Target, the PTS IIA-like nitrogen-regulatory protein PtsN from Desulfurella: MNFKDLINQIKDVDVNVVANDKYDLFQKISQSVALKVNVDSSIIYDLLKERELLGSTAIGNGFALPHLKLKDVKSYIGVFVLKAPIDFDSIDDITVSVIFVVLSPSDKPSLQLKTLTFLAKILKKSNVEHFLNKSPQEIKDYLKTLEEDE

Starting binder, a 70-residue minibinder: SDEERIKKLDLLYMAFLKAYQASKTSGDKAGTARKMERIKKKLIKVAKAAGISERELDQMFEDLIEEAKQ

A model of the two together, with the target as the first chain:
Amino acid sequence: MNFKDLINQIKDVDVNVVANDKYDLFQKISQSVALKVNVDSSIIYDLLKERELLGSTAIGNGFALPHLKLKDVKSYIGVFVLKAPIDFDSIDDITVSVIFVVLSPSDKPSLQLKTLTFLAKILKKSNVEHFLNKSPQEIKDYLKTLEEDE
Amino acid sequence: SDEERIKKLDLLYMAFLKAYQASKTSGDKAGTARKMERIKKKLIKVAKAAGISERELDQMFEDLIEEAKQ
């Protein structure tokens, strides 16, 4: 996977998302993902919750990478920017404002690992301030600048 | 089981990426890189046992570890 492939997988950029906690957020995310991948939102929610219960998907510095695999789906990335940060049980004790949800085909397990790695690389060069108070298009444009700085 | 191995791989991988992110603000970059190297060794063993190709992943991990030292 390269950065062009990453940008093409972004199917949702939602800003000013309101959520009371991590699982309230997963309910809202699941509804958005369901529309793009044509899967029941309850299935998506259960998989996100199941994965998160194994350990927080917050990677630090205000970012989280919740992820799931499904059979017979195309790759999906959704960017969700919270209006107010929430607790995500991050090891750095920083609340999360920006979530990249990654859905991958279950028959390609290395694909998800590669996607998570590329996201971690670009997010290390960033901070949440580049996402806050931005339009979806401004966020997409910003992500393209991070690709070029590779 | 393959399912259990994939879950273990996921958890180790997330631990690796969390350490990589922490290197951004770490006062001990060499220590962070050593932690990443230890996690990578476990990742490679688990990926191999799960039948997942390790060559491309190994190079990608080495690149991140080298970056974390800087």

The site centers on a helical stretch of the target from Pro109 to Lys124, where Leu113, Leu116 and Ala120 offer nonpolar surface and Lys114, Lys121 and Lys124 carry positive charge. Nearby lie the target's Arg51 and Leu54, a loop from Ser56 to Ile59, and His67 on a strand. The binder meets this surface mainly with its first and third helices. All structures and binding outcomes here are computational predictions, and none has been measured.

Each round mutates the running best, initially the starting binder.

## Round 1: Leu17Asp, Glu67Val

The binder's Leu17 rests against target Leu116 and Ala120, while its Glu67 forms a salt bridge with target Lys124. The variant is predicted to be strongly affinity-lowering. It binds in a different pose, with Asp17 grazing target Ser110 and Val67 making no steady contact. A charge on a nonpolar patch and a lost ion pair could both contribute.

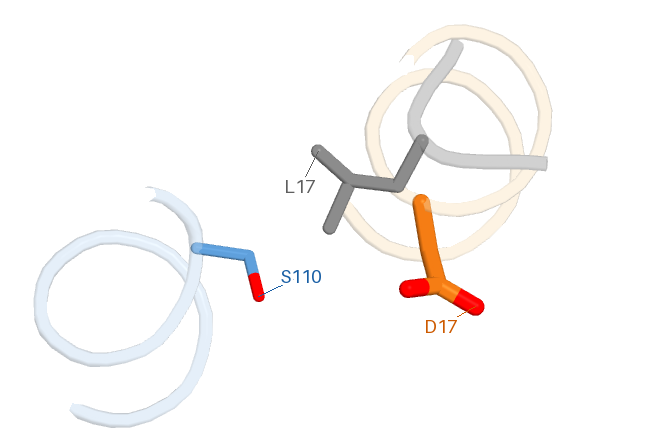
Leu17Asp near target Ser110, with the old binder laid onto the new pose; close-ups show old side chains in gray, new ones in orange and target residues in blue. Throughout, dashed lines are the polar contacts of just the one model drawn; only those that persist from model to model count as bonds in the text.

## Round 2: Leu11Trp, Lys24Ser

Leu11 contacts target Leu54. Lys24 lies along target Lys124 and hydrogen-bonds to the backbone there and at Ser126. This binder is a weaker predicted hit than the running best. Trp11 only brushes target Leu54, and Ser24 only brushes target Asn61 and Lys124. Serine is probably too short to replace lysine's hydrogen bonds, and a new one from binder Tyr13 to the target's Thr117 backbone does not compensate.

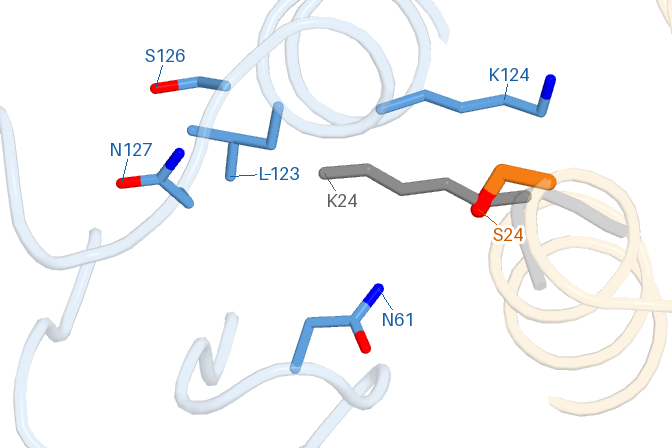
Lys24Ser beside target Asn61, Lys124 and Ser126.

## Round 3: Asp10Gln, Glu56Arg, Glu67Trp

Asp10 pairs with target Arg51 and hydrogen-bonds to target His67. Glu56 and Glu67 form salt bridges with target Lys114 and Lys124, respectively. For modelled binding, the combination is severely detrimental. No reliable pose emerges, plausibly because the mutations strip away acids that complement a positively charged site.

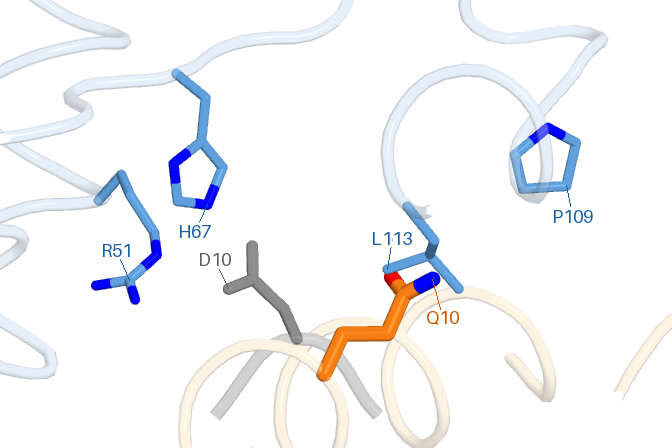
Asp10Gln, laid onto the earlier pose, near target Arg51 and His67.

## Round 4: Tyr13Val, Ile52Phe, Met60Leu

Tyr13 packs against target Leu113 and hydrogen-bonds to its backbone and to target Thr117. Ile52 touches target Pro109, and Met60 touches target Lys114 and Thr117. Predicted binding holds steady, so the running best stays. In a different pose, Val13 barely reaches target Leu113 and Leu60 has no steady partner, but Phe52 meets target Leu113 and Leu116. That aromatic packing may offset the losses.

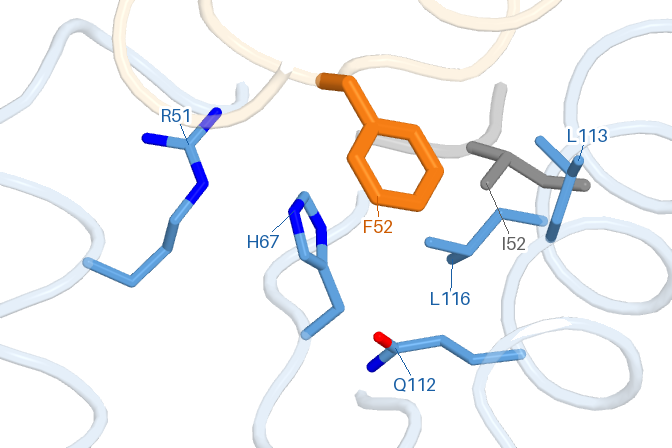
Ile52Phe by target Leu113 and Leu116, with the old binder laid onto the new pose.

## Round 5: Lys7Gln, Ala68Val

Lys7 has no steady target contact, and Ala68 just grazes target Lys124. The computed verdict is an improved binder, and both mutations carry forward. Gln7 now packs against target Leu54, while Val68 remains peripheral. The new contact and the removal of a positive charge near a basic site are plausible explanations, though neither mutation is tested alone.

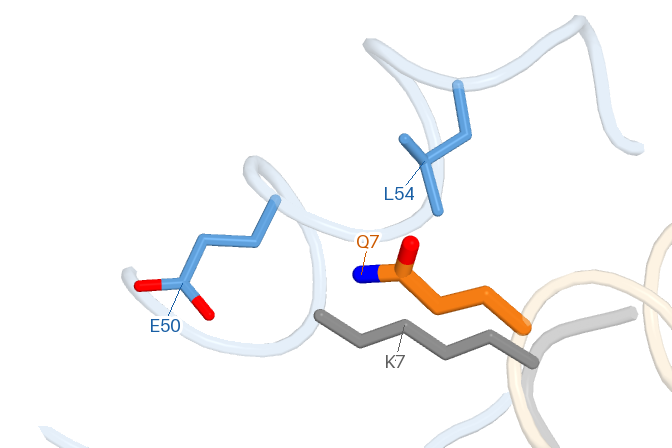
Lys7Gln beside target Glu50 and Leu54.

## Round 6: Leu9Tyr, Leu57Glu

In the running best, Leu9 lightly touches target Leu113, and Leu57 packs against it. The variant is predicted to be affinity-preserving and is not carried forward. Tyr9 makes fuller contact with target Leu113, while Glu57 hydrogen-bonds to target Ser110 instead. One position seems to take over the packing that the other gives up.

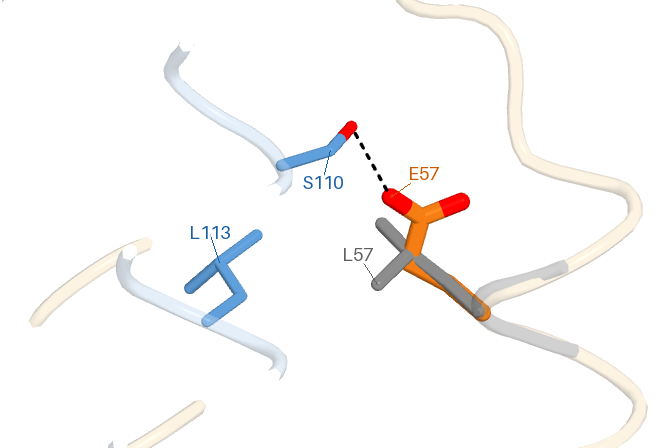
Leu57Glu near target Ser110 and Leu113.

## Round 7: Leu9Ile, Leu17Phe, Leu64Phe

Leu9 skims target Leu113, Leu17 sits against target Leu116, Thr117 and Ala120, and Leu64 contacts target Thr117 and Lys121. The result is a much weaker predicted hit than the running best.

Ile9 remains marginal, Phe17 keeps only target Ala120, and Phe64 spreads across target Ala120, Lys121 and Lys124. The pose shifts, adding contacts at binder Ile6 but pulling binder Tyr20 off target Ala120 and Lys121. The larger rings may crowd a surface that leucine already fits.

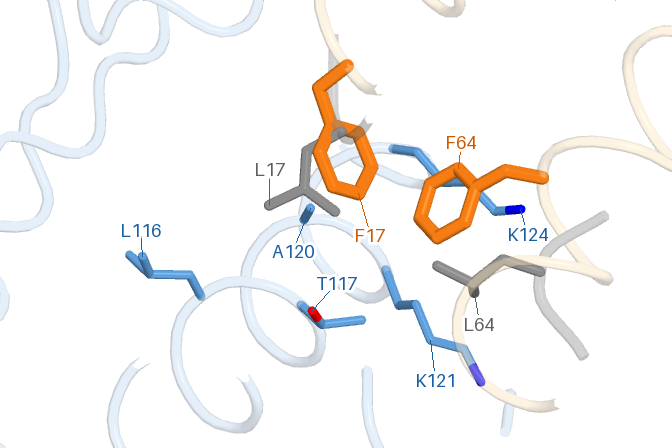
Leu17Phe and Leu64Phe along target Leu116, Ala120 and Lys121.

## Round 8: Met14Leu, Gln21Asp, Ile52Met

Met14 packs against target Thr57 and His67, and Ile52 against target Pro109. Gln21 contacts target Ile59 and Lys124 and hydrogen-bonds to the backbone of target Ala120. These mutations are expected to be highly detrimental to binding. The model finds no dependable pose. Leucine lacks methionine's reach, and aspartate cannot donate a hydrogen bond as glutamine does, so either could be responsible.

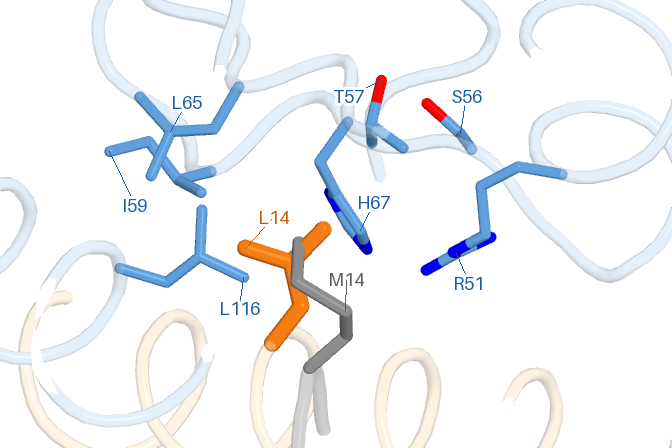
Met14Leu near target Thr57 and His67.

## Round 9: Leu17Gly, Glu67Asp

Leu17 covers target Leu116, Thr117 and Ala120, and Glu67 pairs with target Lys124. Predicted binding deteriorates sharply, leaving no trustworthy pose. Aspartate keeps the charge, albeit with less reach, so glycine is the likelier cause: it removes a nonpolar side chain and tends to destabilize helices.

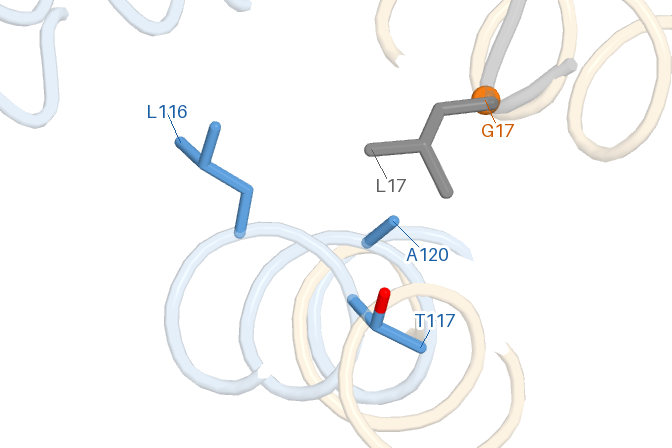
Leu17Gly, laid onto the earlier pose, opposite target Leu116, Thr117 and Ala120.

## Round 10: Met14Leu, Ile52Lys, Glu56Phe

Met14 contacts target Thr57 and His67, Ile52 meets target Pro109, and Glu56 pairs with target Lys114. The computed verdict is a badly impaired binder, whose placement is uncertain. Met14Leu again accompanies a large loss, but adding a lysine and removing an acid could also hurt against this basic surface.

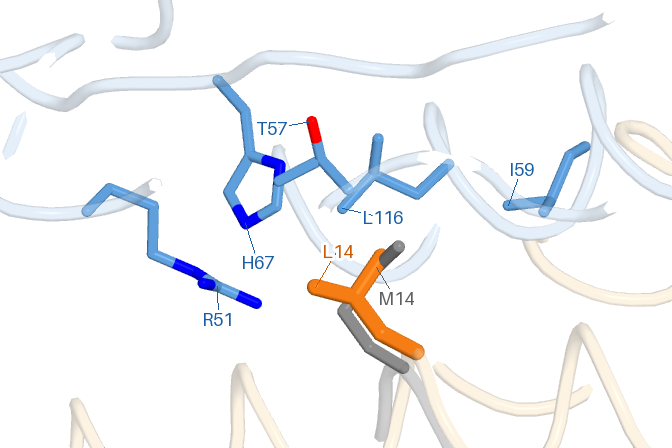
Met14Leu, laid onto the earlier pose, by target Arg51, Thr57 and His67.

## Round 11: Asp10Gln, Tyr20Asp

Asp10 engages target Arg51 and His67, while Tyr20 lies across target Ala120, Lys121 and Lys124. The variant is modelled as strongly affinity-lowering, without a convincing pose. Glutamine cannot form the salt bridge. Aspartate at 20 might seem suited to the target's lysines, but it gives up a ring that can pack along their hydrocarbon stems.

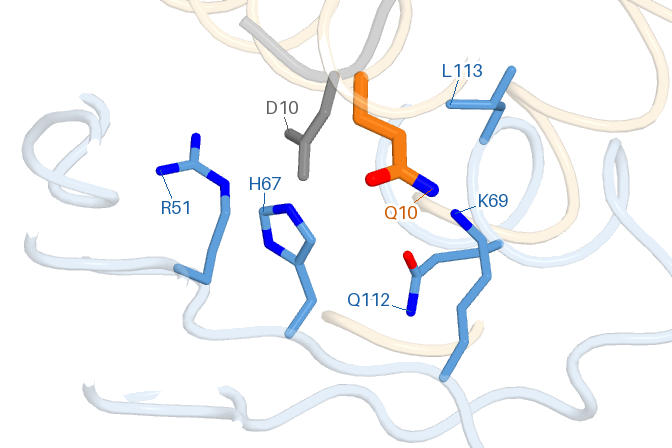
Asp10Gln, laid onto the earlier pose, near target Arg51, His67 and Lys69.

## Round 12: Asp10Leu, Lys18Glu, Leu57Val

Asp10 binds target Arg51 and His67, Lys18 hydrogen-bonds to the backbone of target Ser56, and Leu57 contacts target Leu113. This binder is a far weaker predicted hit. It adopts another pose, where Leu10 skims target Ser110 and Lys114, and neither Glu18 nor Val57 has a steady partner. The lost polar contacts may have helped hold the first helix in place.

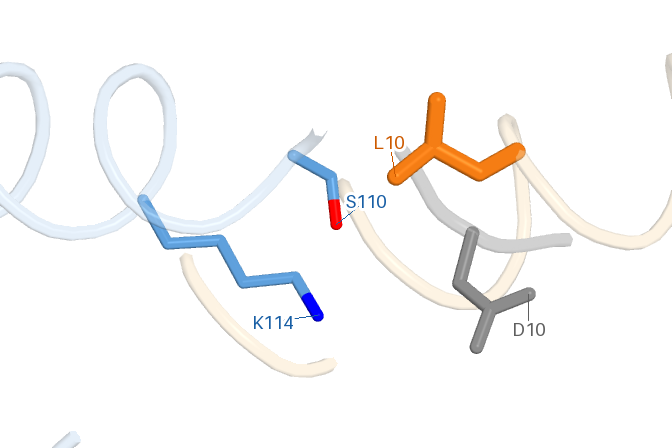
Asp10Leu near target Ser110 and Lys114, with the old binder laid onto the new pose.

## Round 13: Gln7Met, Met14Ile, Tyr20Trp

Gln7 touches target Leu54, Met14 spans target Thr57 and His67, and Tyr20 covers target Ala120, Lys121 and Lys124. For predicted binding, the set is very detrimental.

Met7 and Trp20 keep their predecessors' partners, and Trp20 adds a hydrogen bond from its backbone to target Lys124. However, Ile14 loses target Thr57, and binder Leu17 and Leu64 lose target Thr117. The shorter, branched isoleucine may fit poorly, though these modest changes do not fully explain so large a drop.

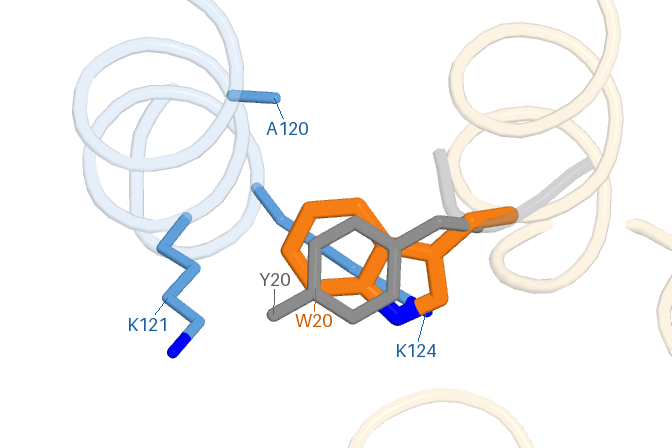
Tyr20Trp against target Ala120, Lys121 and Lys124.

## Round 14: Met14Ser, Tyr20Trp, Lys24Asp

Met14 rests on target Thr57 and His67, and Tyr20 on target Ala120, Lys121 and Lys124. Lys24 hydrogen-bonds to the target backbone at Lys124 and Ser126. Modelled binding falls far below the running best.

Trp20 makes the same contacts as in round 13, but Ser14 only grazes target Arg51, and Asp24 only grazes target Lys124. The pose shifts, and binder Leu17 loses target Leu116. Shortening both long side chains probably loosens the first helix's hold.

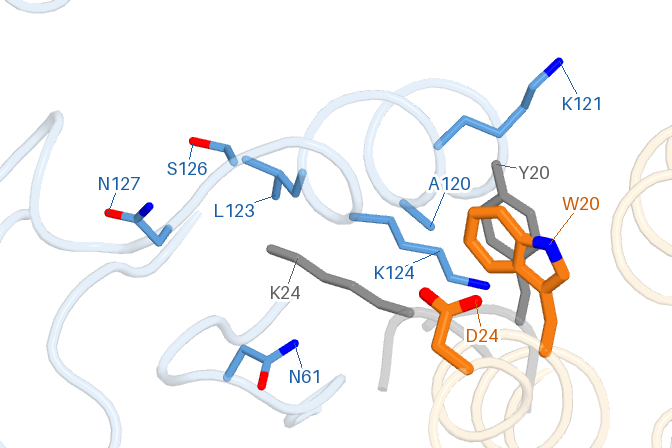
Tyr20Trp and Lys24Asp near target Lys121, Lys124 and Ser126.

## Round 15: Leu11Glu, Leu17Gln

Leu11 sits by target Leu54, and Leu17 by target Leu116, Thr117 and Ala120. The predicted verdict is a severely impaired binder, with no credible pose. Both mutations put polar groups against nonpolar partners, which likely costs hydration without repaying it in packing.

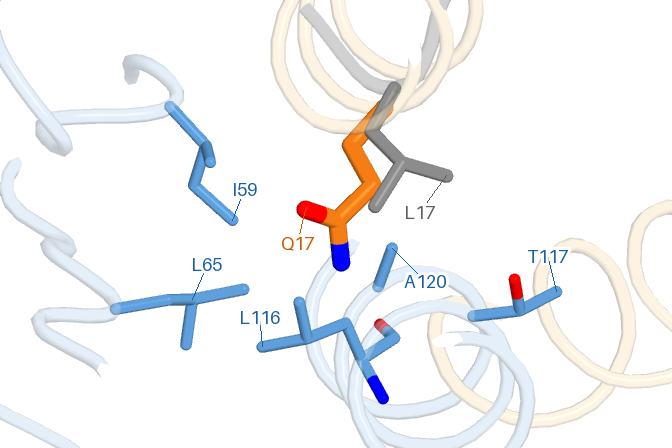
Leu17Gln, laid onto the earlier pose, facing target Leu116, Thr117 and Ala120.

## Round 16: Met14Tyr, Lys18Ile, Leu64Ala

Met14 meets target Thr57 and His67, Lys18 bonds to the target's Ser56 backbone, and Leu64 contacts target Thr117 and Lys121. The variant is predicted to be strongly affinity-lowering, and its pose is unreliable. Tyrosine may be too rigid for methionine's space, isoleucine's side chain cannot hydrogen-bond, and alanine offers little packing.

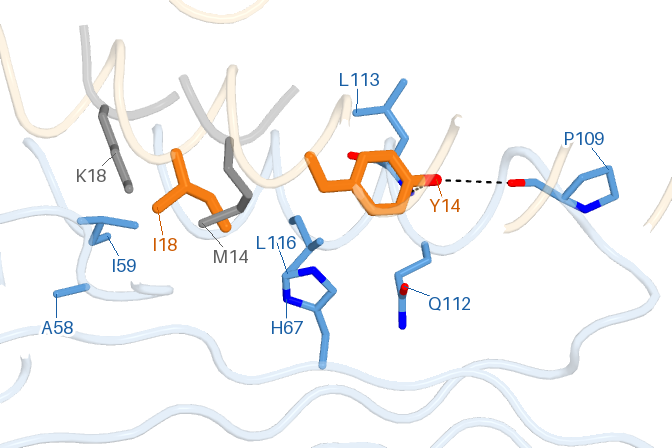
Met14Tyr and Lys18Ile with target Ile59, His67 and Leu116.

## Round 17: Tyr13Leu, Ala30Ser, Leu43Met

Tyr13 packs against target Leu113 and hydrogen-bonds to its backbone and to target Thr117. Ala30 and Leu43, in the binder's second helix, have no steady target contacts. This binder is a stronger predicted hit than the running best, and all three mutations are kept.

Leu13 gives up the hydrogen bonds but packs against both Leu113 and Leu116 of the target. Binder Leu9, Leu57 and Phe61 also gain packing against target Leu113, Lys114 and Thr117, respectively. Leucine may let the helices settle more snugly, although Ser30 and Met43, still off the interface, could help indirectly.

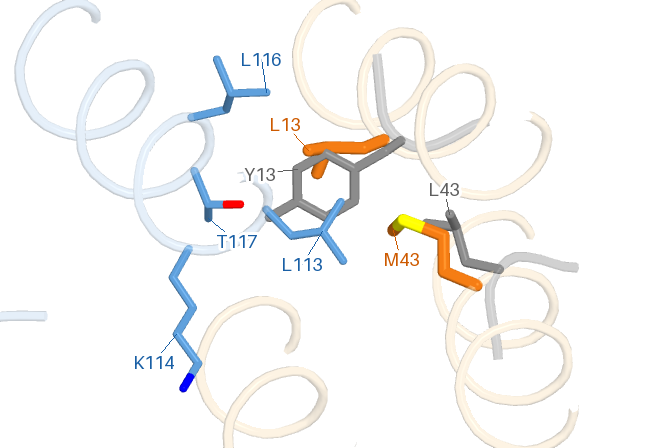
Tyr13Leu and Leu43Met, with target Leu113, Leu116 and Thr117.

## What the predictions favor

The best design overall carries Lys7Gln, Tyr13Leu, Ala30Ser, Leu43Met and Ala68Val. It is predicted to bind far better than the start, with a confidently modelled interface.

Final binder: SDEERIQKLDLLLMAFLKAYQASKTSGDKSGTARKMERIKKKMIKVAKAAGISERELDQMFEDLIEEVKQ

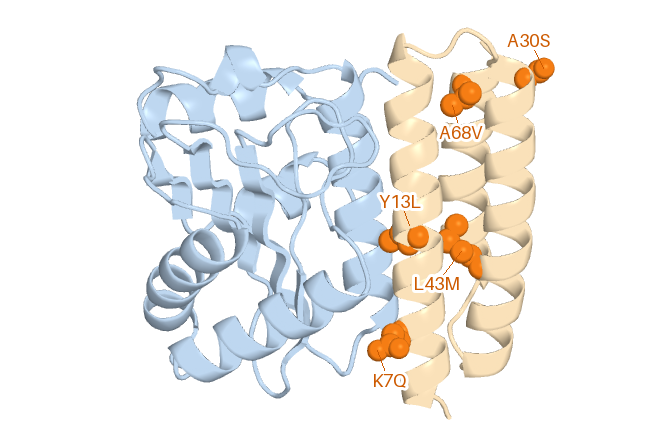
The final complex, with the target pale blue, the binder pale orange and side chains that differ from the start as orange spheres.

Because the mutations come in groups, these preferences are inferences. The predictions favor medium-sized nonpolar side chains at the center: binder Leu13 and Leu17 against the target's Leu113 to Ala120 stretch, and flexible Met14 against target Thr57 and His67. Binder Leu57, Met60, Phe61 and Leu64 extend the packing, and Tyr20 lays a ring along the target's lysines.

Around that core, they favor acids at binder positions 10, 56 and 67, facing target Arg51, Lys114 and Lys124. Long hydrogen-bond donors at binder Lys18, Gln21 and Lys24 reach the target backbone, while neutral Gln7 packs against target Leu54. Binder positions 9 and 57 appear more forgiving.

The changes to avoid are polar, tiny or bulky replacements for binder Leu17, loss of its salt-bridging acids, and shortening of its long donors. Every variant that replaces binder Asp10, Met14, Leu17 or Tyr20 is predicted to bind far worse.